# Fitting an antibody to the charged helices of a DUF4351 protein

How does an antibody grip a surface that mixes positive charge, negative charge and grease? That is the problem posed by this largely helical site on a DUF4351 domain-containing protein from Leptolyngbya sp. NIES-2104. Its arginines and carboxylates are already comfortable in water, so a binder that covers the nearby hydrophobic side chains must also offer those charges suitable partners.

Target sequence: MLGLDFNQEPRAIREAKEEGREEGREVEAIAFVTRLLDRRLGQELSESLRSRLSTLPLPLLEDLGEALLDFTTVSDLEQWLAEHS

The binder is an antibody Fv, made of heavy-chain and light-chain variable domains.

Starting sequences: VH: EVQLVQSGAEVKKPGESLKISCKGSGYSSTTSPNGWVRQMPGKGLEWMGFIKLALLDTNYAPSFQGQVTISADKSISTAYLQWSSLKASDTAMYYCARRVKFTKGKIKYSWGQGTLVTVSS VL: DIQMTQSPSSLSASVGDRVTITCRASQSVEILLAWYQQKPGKAPKLLIYAASNLLSGVPSRFSGSGSGTDFTLTISSLQPEDFATYYCQQLLIGPFTFGQGTKVEIK

Co-folded model of the target and the binder:
């Protein structure tokens, strides 16, 4: 679901861009997963939950993107986060 | 592999009750929803609702809320769809479906073979 | 509820034709859109999930595209076994509604 990849520039340029792109991918992934959760759960997430999501590394954000398909309440998200801290 | 086996076809009269089943095998996750889909003769697919087997919590499409009961027995990995009083308009094929987790980025739904319910006088 | 509208409702095509089916959501479903094939008397078969991901074992002539509200299923060169009814389904917000279906028939 969250599999953006950049790998088509000359090596020297690609290496410099990849550091910036990894940070951009994390920012984009957080924004995307947060948007899906807001829509899925029918409410904006609390600041505490948003802050918690912003600390997740990309692999966990990808896992969360799959897991949220089973969520029906905010409690489902809270439980998932507790299990993956 | 994941397999969903539904109970056999039913022929009923209006006013009778009915409970049909969907038994799963090959699953390892109790959190995956078991969903129900109606298809009236010659018509399209209609999402009815689902039940999560872990806590048996349900969610219904608004048009089916109060019209059917979705339940489950997680000890035998079986979900149920139930009517207390059938109507002729309940004549349809009923499918169950369950999502199976795969490696990242892949989702698969497993579907039962369908249960034909015929309600006529 | 999110309404899913498919176009066309039916079409007639010949083997070898390129077939395009569209699905429009009444509000954004992001990429959480699936495409199914159904033949008479059979359960639906998943073809594409997350708008564009082809399920393993599905022929490469099938492809999906789109995001937000507008989605397309394309069959690049129609084969005899592709005559069926096709459905889209959104999977973002319950109830997880289907489109009304598109019947693809032999011309």
């Amino acid at each position: 679901m969250l599999g953006l990849d950049f790998n088509q520039e000359p090596r020297a340029i690609r290496e410099a861009k990849e550091e910036g792109r990894e940070e951009g991918r994390e920012v984009e992934a957080i924004a995307f997963v947060t948007r899906l959760l807001d829509r899925r759960l029918g409410q904006e997430l609390s600041e505490s939950l948003r802050s918690r999501l912003s600390t997740l590394p990309l692999p966990l954000l990808e896992d969360l993107g799959e897991a949220l398909l089973d969520f029906t309440t905010v409690s489902d998200l809270e439980q998932w986060l507790a299990e993956h801290s | 592999e994941v397999q969903l086996v539904q109970s056999g076809a039913e022929v009923k009269k209006p006013g009778e009750s009915l409970k049909i089943s969907c038994k799963g095998s090959g699953y390892s996750s109790t959190t995956s929803p078991n969903g129900w889909v109606r298809q009236m003769p010659g018509k399209g697919l209609e999402w009815m609702g689902f039940i999560k087997l872990a806590l048996l919590d349900t969610n219904y499409a608004p048009s089916f809320q109060g019209q059917v009961t979705i339940s489950a027995d997680k000890s035998i990995s079986t979900a149920y769809l139930q009517w207390s009083s059938l109507k002729a308009s309940d004549t349809a094929m009923y499918y169950c479906a369950r999502r199976v987790k795969f490696t990242k980025g892949k989702i698969k739904y497993s579907w039962g073979q369908g249960t034909l319910v015929t309600v006529s006088s | 509820d999110i309404q899913m509208t498919q176009s066309p409702s039916s079409l007639s095509a010949s083997v070898g034709d390129r077939v395009t089916i569209t699905c429009r959501a009444s509000q954004s479903v992001e990429i959480l859109l699936a495409w199914y094939q159904q033949k008479p008397g059979k359960a639906p078969k998943l073809l594409i999930y997350a708008a564009s991901n082809l399920l393993s074992g599905v022929p490469s002539r099938f492809s999906g595209s789109g995001s937000g509200t507008d989605f397309t299923l394309t069959i690049s060169s129609l084969q005899p076994e592709d005559f069926a009814t096709y459905y889209c389904q959104q999977l973002l917000i319950g109830p997880f509604t289907f489109g009304q279906g598109t019947k693809v028939e032999i011309k």

Nothing here is measured experimentally; all structures and binding effects are computational predictions. Residues are numbered sequentially along each chain, without a standard antibody scheme.

At the start, the light chain meets target Phe32, Arg35, Leu36, Arg39 and Arg40, while the heavy chain meets target Asp70, Thr72 and Asp76. Both reach target Leu69. A script chooses the mutations, and each trial applies them to the best design so far, the current lead.

## Trial 1: Heavy-chain K101H

Problem: Only variants that improve binding earn a place. Does K101H qualify?

Solution: It doesn't; predicted binding is flat. In CDR-H3, heavy-chain Lys101 has no steady target partner, whereas histidine rests against target Glu66. The added contact brings no clear benefit, so lysine stays.

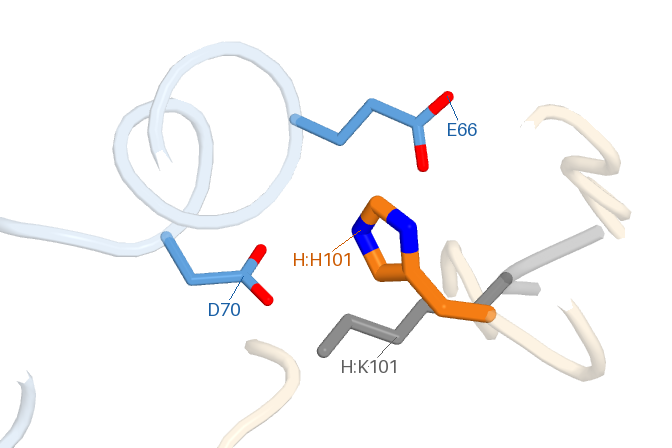
Heavy-chain K101H near target Glu66 and Asp70, with the old side chain in gray, the new one in orange and target residues in blue. Here and below, any dashes link polar atoms that lie close in one sampled model; the text counts only contacts that most of the models share.

## Trial 2: Heavy-chain F50Y

Problem: Which direction does binding move with F50Y?

Solution: Nowhere; the prediction stays flat. Either ring at this CDR-H2 position lies against target Thr72. Elsewhere, heavy-chain Lys52 gains a hydrogen bond to that threonine, while light-chain Leu92 loses its packing against target Leu36. These changes may offset each other, and the current lead stands.

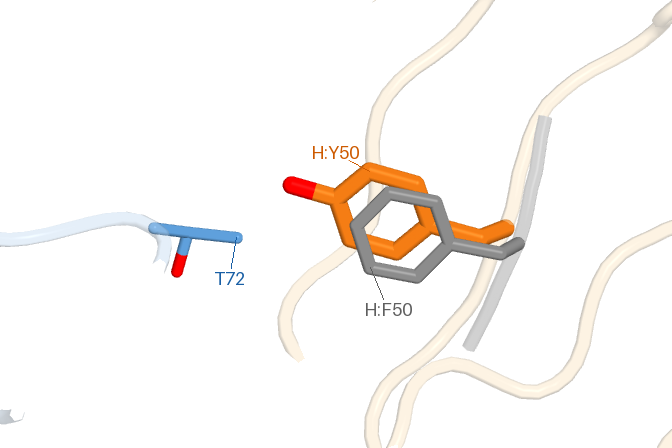
Heavy-chain F50Y beside target Thr72.

## Trial 3: Heavy-chain G105T

Problem: What impact does G105T have on binding strength?

Solution: Computed binding strength is essentially unaffected. Heavy-chain Gly105, in CDR-H3, only grazes target Glu66, and threonine finds no lasting contact. There seems to be little to lose or gain in the exchange, and glycine remains.

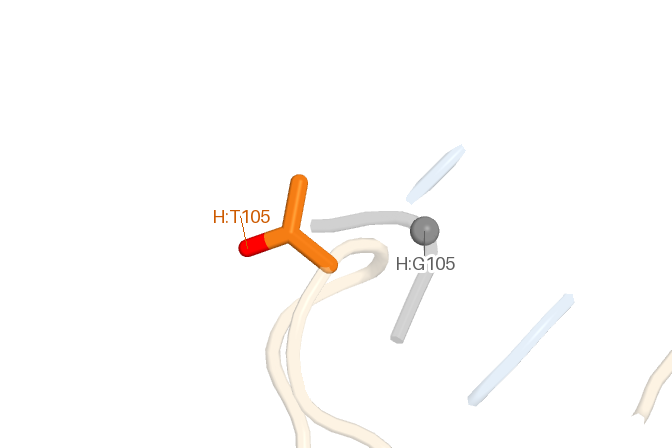
Heavy-chain G105T, with the old binder overlaid on the new pose and no target residue close enough to draw.

## Trial 4: Heavy-chain K104H

Problem: In which direction does K104H push binding?

Solution: Nowhere; modelled binding stays put. Neither lysine nor histidine at this CDR-H3 position holds a steady contact with the target, which may explain the indifference. The mutation is dropped.

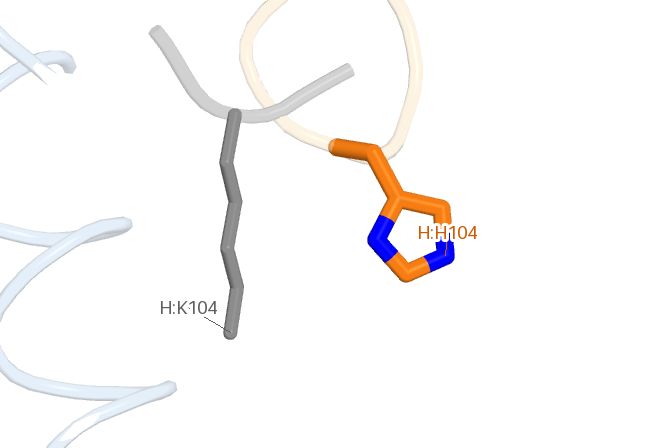
Heavy-chain K104H, with the old binder overlaid on the new pose and no target residue in drawing range.

## Trial 5: Heavy-chain K104G

Problem: Does the antibody bind the target better with K104G?

Solution: No, it is predicted to bind about the same. Glycine removes the side chain and allows more backbone freedom. The pose shifts, but heavy-chain position 104 still has no consistent partner, and the current lead keeps its lysine.

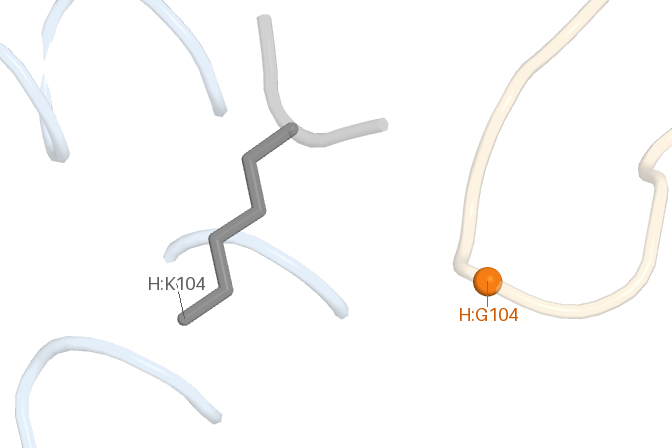
Heavy-chain K104G, with the old binder superimposed on the new pose and no target residue near enough to show.

## Trial 6: Heavy-chain K104R

Problem: If the budget covers only improvements in binding, does K104R make the cut?

Solution: It doesn't; computed binding is level. Arginine forms a salt bridge with target Asp63, where heavy-chain Lys104 has no stable contact. Pairing charges means stripping some water from both, and that cost may cancel the attraction. Arginine is not adopted.

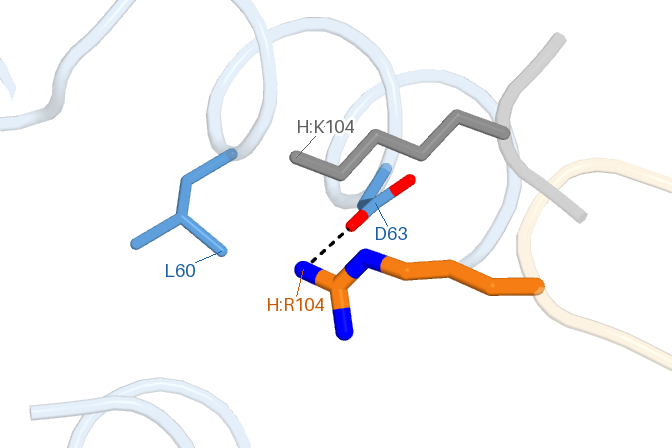
Heavy-chain K104R with target Leu60 and Asp63, the old binder overlaid on the new pose.

## Trial 7: Light-chain G94L

Problem: Which way does binding move with G94L?

Solution: Upward, according to the prediction. Light-chain Gly94 in CDR-L3 makes no steady contact, while leucine just brushes target Thr72. So faint a touch is an incomplete explanation. Leucine may fill space at the edge of the interface, perhaps also restraining a loop that glycine leaves flexible. G94L joins the current lead.

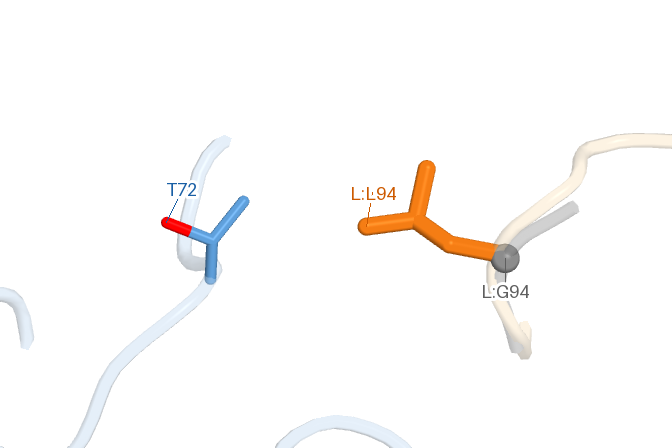
Light-chain G94L beside target Thr72.

## Trial 8: Heavy-chain N34I

Problem: How does N34I affect binding strength?

Solution: Predicted binding strength increases. Neither asparagine nor isoleucine at this CDR-H1 position consistently touches the target, so contacts don't explain the gain. One possibility is that the hydrophobic side chain settles the loop carrying heavy-chain Pro33, which rests on target Asp70. N34I is carried forward.

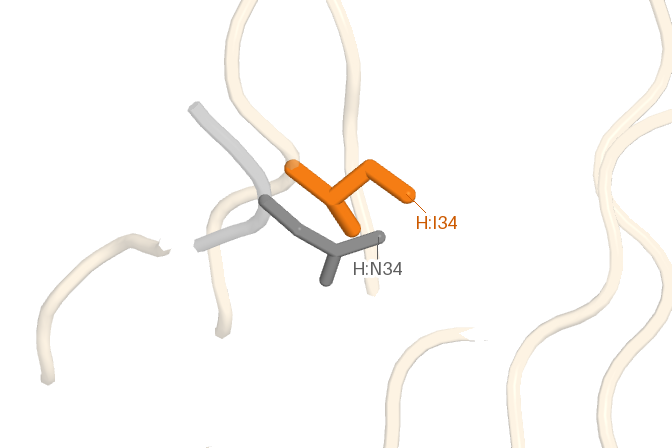
Heavy-chain N34I, with no target residue close enough to draw.

## Trial 9: Heavy-chain K101V

Problem: In which direction does K101V push binding?

Solution: Downward, in the model. In the current lead, heavy-chain Lys101 now lies against target Glu66. Valine scarcely reaches that residue, and the pose shifts. A short, branched side chain may lack the reach or polarity for this acidic patch, which would fit the tolerance of histidine in an earlier lead. Lysine stays.

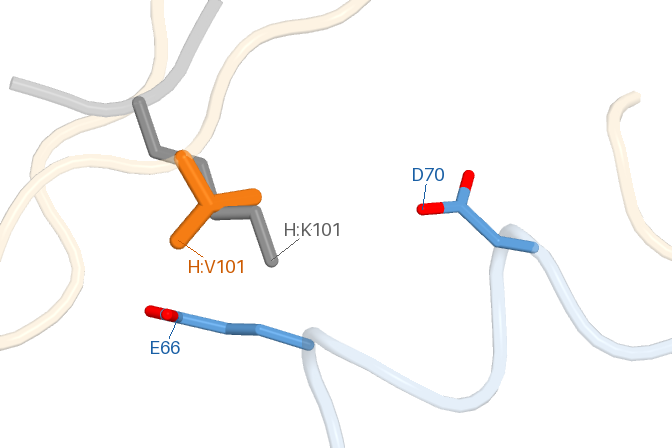
Heavy-chain K101V near target Glu66 and Asp70.

## Trial 10: Light-chain Y49Q

Problem: Does Y49Q make the antibody bind better?

Solution: No, expected binding is about the same. Light-chain Tyr49, a framework residue, leans on target Gly3, and glutamine gives up that contact. This touch near the target's N-terminus apparently contributes little. The current lead is unchanged.

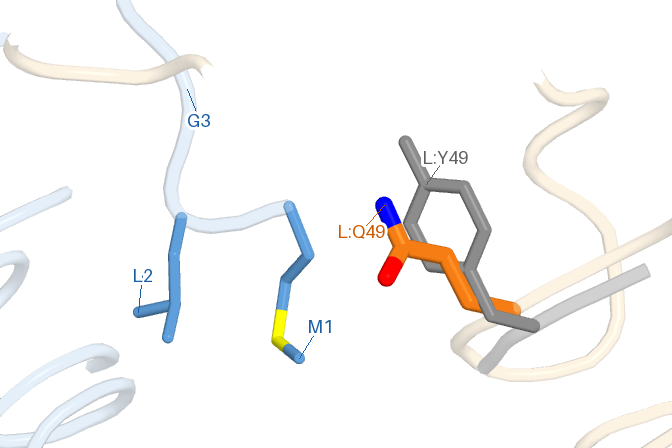
Light-chain Y49Q with target Met1, Leu2 and Gly3.

## Trial 11: Heavy-chain Y109F

Problem: A mutation has to improve binding to be kept. Does Y109F qualify?

Solution: It doesn't; predicted binding is flat. With or without its hydroxyl, this CDR-H3 ring has no steady target contact. Heavy-chain Lys101 gains a salt bridge to target Glu66, but with no clear overall benefit, so tyrosine remains.

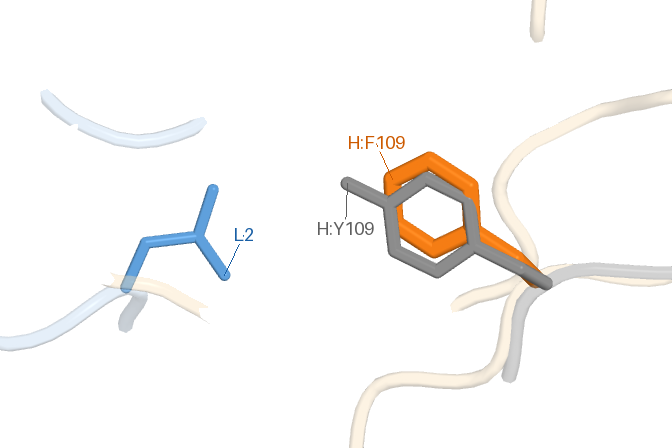
Heavy-chain Y109F with target Leu2.

## Trial 12: Light-chain L32I

Problem: Which direction does binding move with L32I?

Solution: Computed binding moves upward. In CDR-L1, light-chain Leu32 sits against target Leu69, whereas isoleucine sits against target Leu36. The two side chains are equal in size but branch at different atoms, so the gain plausibly reflects a better fit to this hydrophobic patch. L32I enters the current lead.

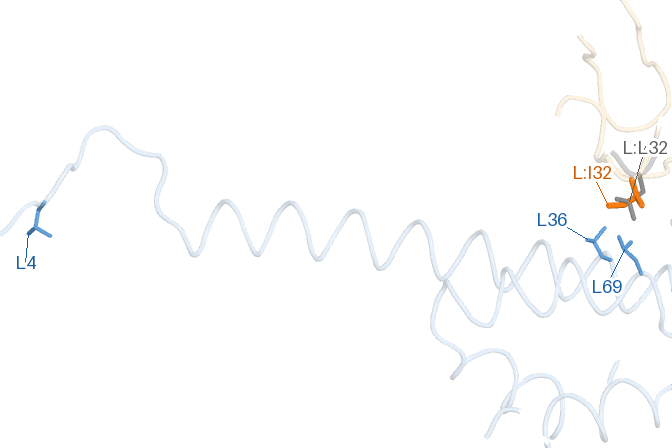
Light-chain L32I among target Leu4, Leu36 and Leu69.

## Trial 13: Heavy-chain P33T

Problem: What does P33T do to binding strength?

Solution: Modelled binding strength decreases. Heavy-chain Pro33 in CDR-H1 presses against target Asp70, which threonine only skims. Elsewhere, heavy-chain Lys52 gains a hydrogen bond to that aspartate's backbone, and light-chain Ile32 and Tyr49 pick up target Leu2 and Met1, respectively. Proline's packing or rigidity appears to matter more than these additions, and it stays.

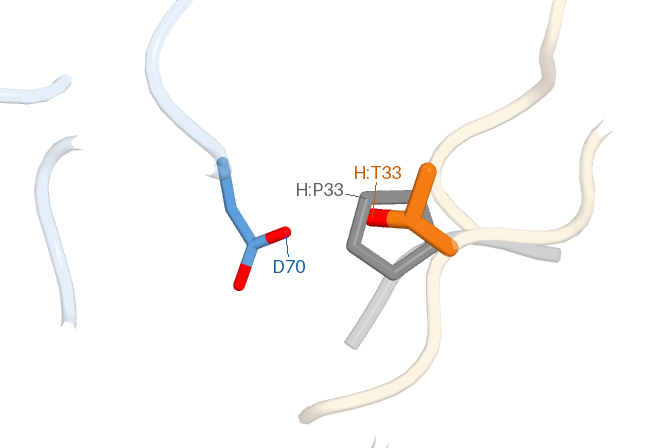
Heavy-chain P33T beside target Asp70.

## Trial 14: Heavy-chain I107K and light-chain I31F

Problem: Does the antibody bind better with heavy-chain I107K and light-chain I31F together?

Solution: No, it is predicted to bind worse. In CDR-H3, lysine loses isoleucine's faint touch on target Glu66. In CDR-L1, phenylalanine meets target Phe32, as isoleucine does.

New salt bridges link heavy-chain Arg99 to target Glu66 and light-chain Glu30 to target Arg39, while light-chain Ile32 loses its packing on target Leu36. The fit may be poorer overall, but neither mutation can be blamed alone. Both are dropped.

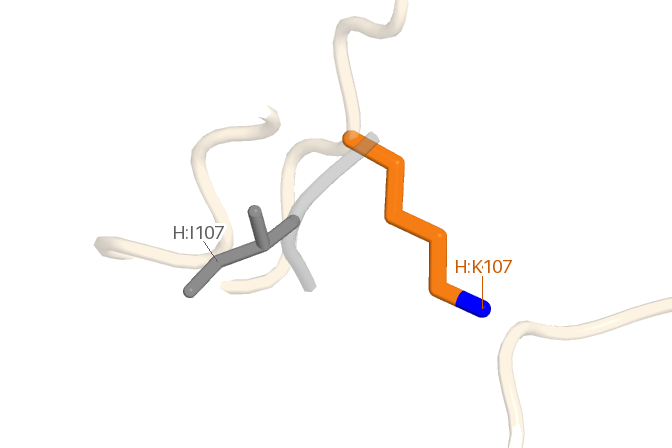
Heavy-chain I107K, with the old binder overlaid on the new pose and no target residue near enough to show.

## Trial 15: Light-chain L94V

Problem: With room only for variants that improve binding, does L94V get in?

Solution: It doesn't; expected binding goes down. Light-chain Leu94 lightly touches target Arg40 and Thr72, and the shorter valine keeps neither contact. Since both glycine and valine trail leucine, reach looks like a better explanation than simply replacing a flexible glycine. Leucine stays.

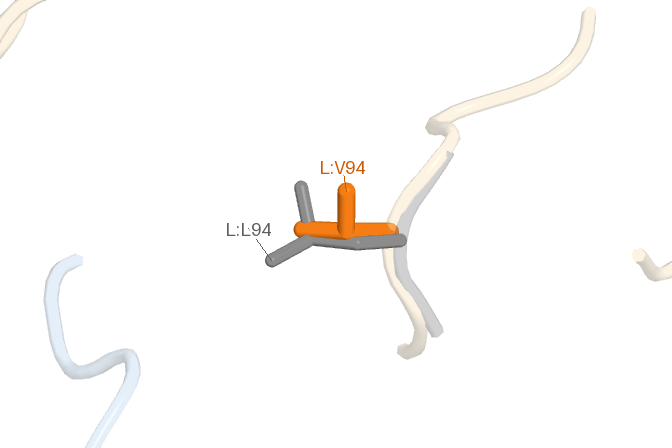
Light-chain L94V, with the old binder superimposed on the new pose and no target residue in drawing range.

## Trial 16: Heavy-chain P33R and K52T

Problem: Which way does binding move with P33R and K52T together?

Solution: Predicted binding falls steeply. In the current lead, heavy-chain Pro33 rests on target Asp70, while heavy-chain Lys52 in CDR-H2 makes a hydrogen bond to target Thr72 and a salt bridge with target Asp76. The variant cannot be placed reliably on the target, so its contacts are unknown. Replacing both residues may remove an anchor, though their separate effects are unresolved. Neither mutation is kept.

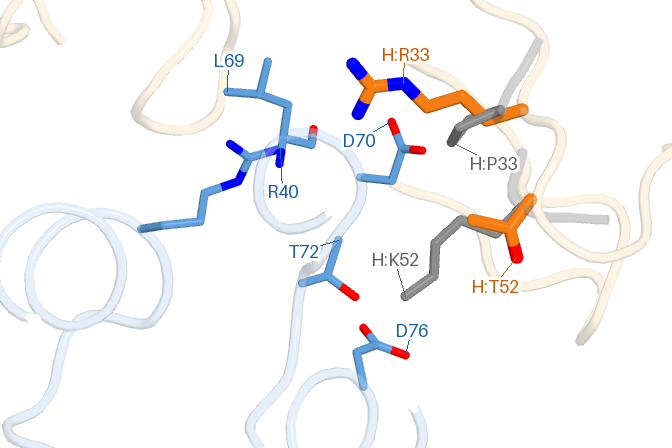
Heavy-chain P33R and K52T overlaid on the earlier design's pose, with target Arg40, Leu69, Asp70, Thr72 and Asp76.

## Trial 17: Heavy-chain F50L and I107Y

Problem: What is the combined impact of F50L and I107Y on binding strength?

Solution: Computed binding strength increases. In CDR-H2, leucine only grazes target Thr72, where phenylalanine packs against it. In CDR-H3, tyrosine lies against target Glu66 and Leu69, where isoleucine merely brushes the glutamate. A broad ring with a polar tip plausibly suits this boundary between charged and hydrophobic surface.

Salt bridges also form from heavy-chain Arg99 to target Glu66 and from heavy-chain Lys104 to target Glu62 and Asp63, although light-chain Ile32 loses its packing on target Leu36. Neither mutation is tested alone, so the credit belongs to the pair, and both are kept.

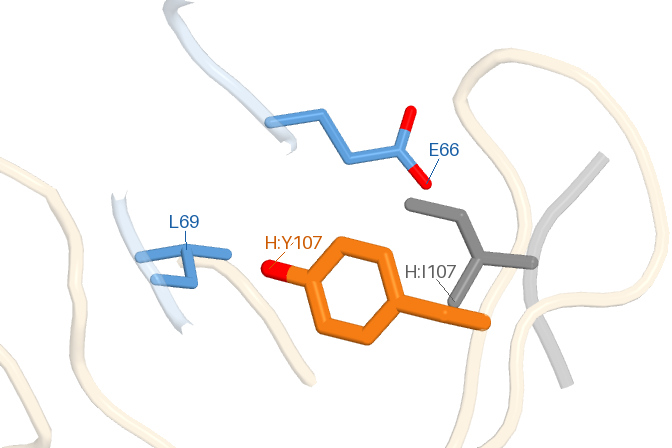
Heavy-chain I107Y with target Glu66 and Leu69.

## The final design

The best design overall comes from trial 17 and is predicted to bind far better than the start. It carries heavy-chain N34I, F50L and I107Y, plus light-chain L32I and G94L.

Final sequences: VH: EVQLVQSGAEVKKPGESLKISCKGSGYSSTTSPIGWVRQMPGKGLEWMGLIKLALLDTNYAPSFQGQVTISADKSISTAYLQWSSLKASDTAMYYCARRVKFTKGKYKYSWGQGTLVTVSS VL: DIQMTQSPSSLSASVGDRVTITCRASQSVEIILAWYQQKPGKAPKLLIYAASNLLSGVPSRFSGSGSGTDFTLTISSLQPEDFATYYCQQLLILPFTFGQGTKVEIK

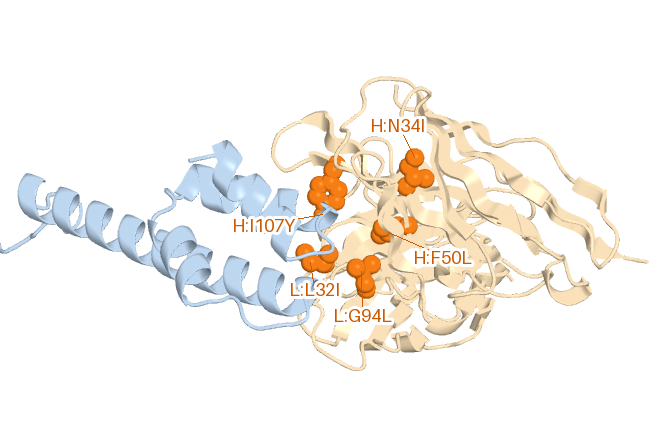
The whole final complex, with the target in pale blue, the binder in pale orange and side chains that differ from the start as orange spheres.

## What this target wants from a binder

On the acidic side, the predictions favor long, positive side chains supported by close packing. Heavy-chain Lys52 pairs with target Asp76, heavy-chain Arg99 with target Glu66 and Asp70, and heavy-chain Lys104 with target Glu62 and Asp63, although position 104 is tolerant in the starting design. Heavy-chain Ser32 and Pro33 hold target Asp70, and heavy-chain Lys101 rests on target Glu66. Heavy-chain Tyr107, favored together with Leu50 on the same chain, spans target Glu66 and Leu69.

On the basic and hydrophobic side, they favor nonpolar side chains alongside hydrogen-bond acceptors. Light-chain Glu30 pairs with target Arg35, while light-chain Gln27 and loop backbone atoms engage target Arg39 and Arg40. Light-chain Ile31, Leu92, Ile93 and Phe96 supply packing. Isoleucine is preferred at light-chain position 32, though its partner varies and is target Leu69 in the final model. Light-chain position 94 seems to need leucine's reach, and heavy-chain Ile34 helps without any steady target contact.

The predictions argue against valine at heavy-chain position 101 or light-chain position 94, against combining heavy-chain I107K with light-chain I31F, and against replacing heavy-chain Pro33, especially together with heavy-chain Lys52. They also caution against chasing salt bridges: on this highly charged surface, a new charge pair can appear without any gain in predicted binding.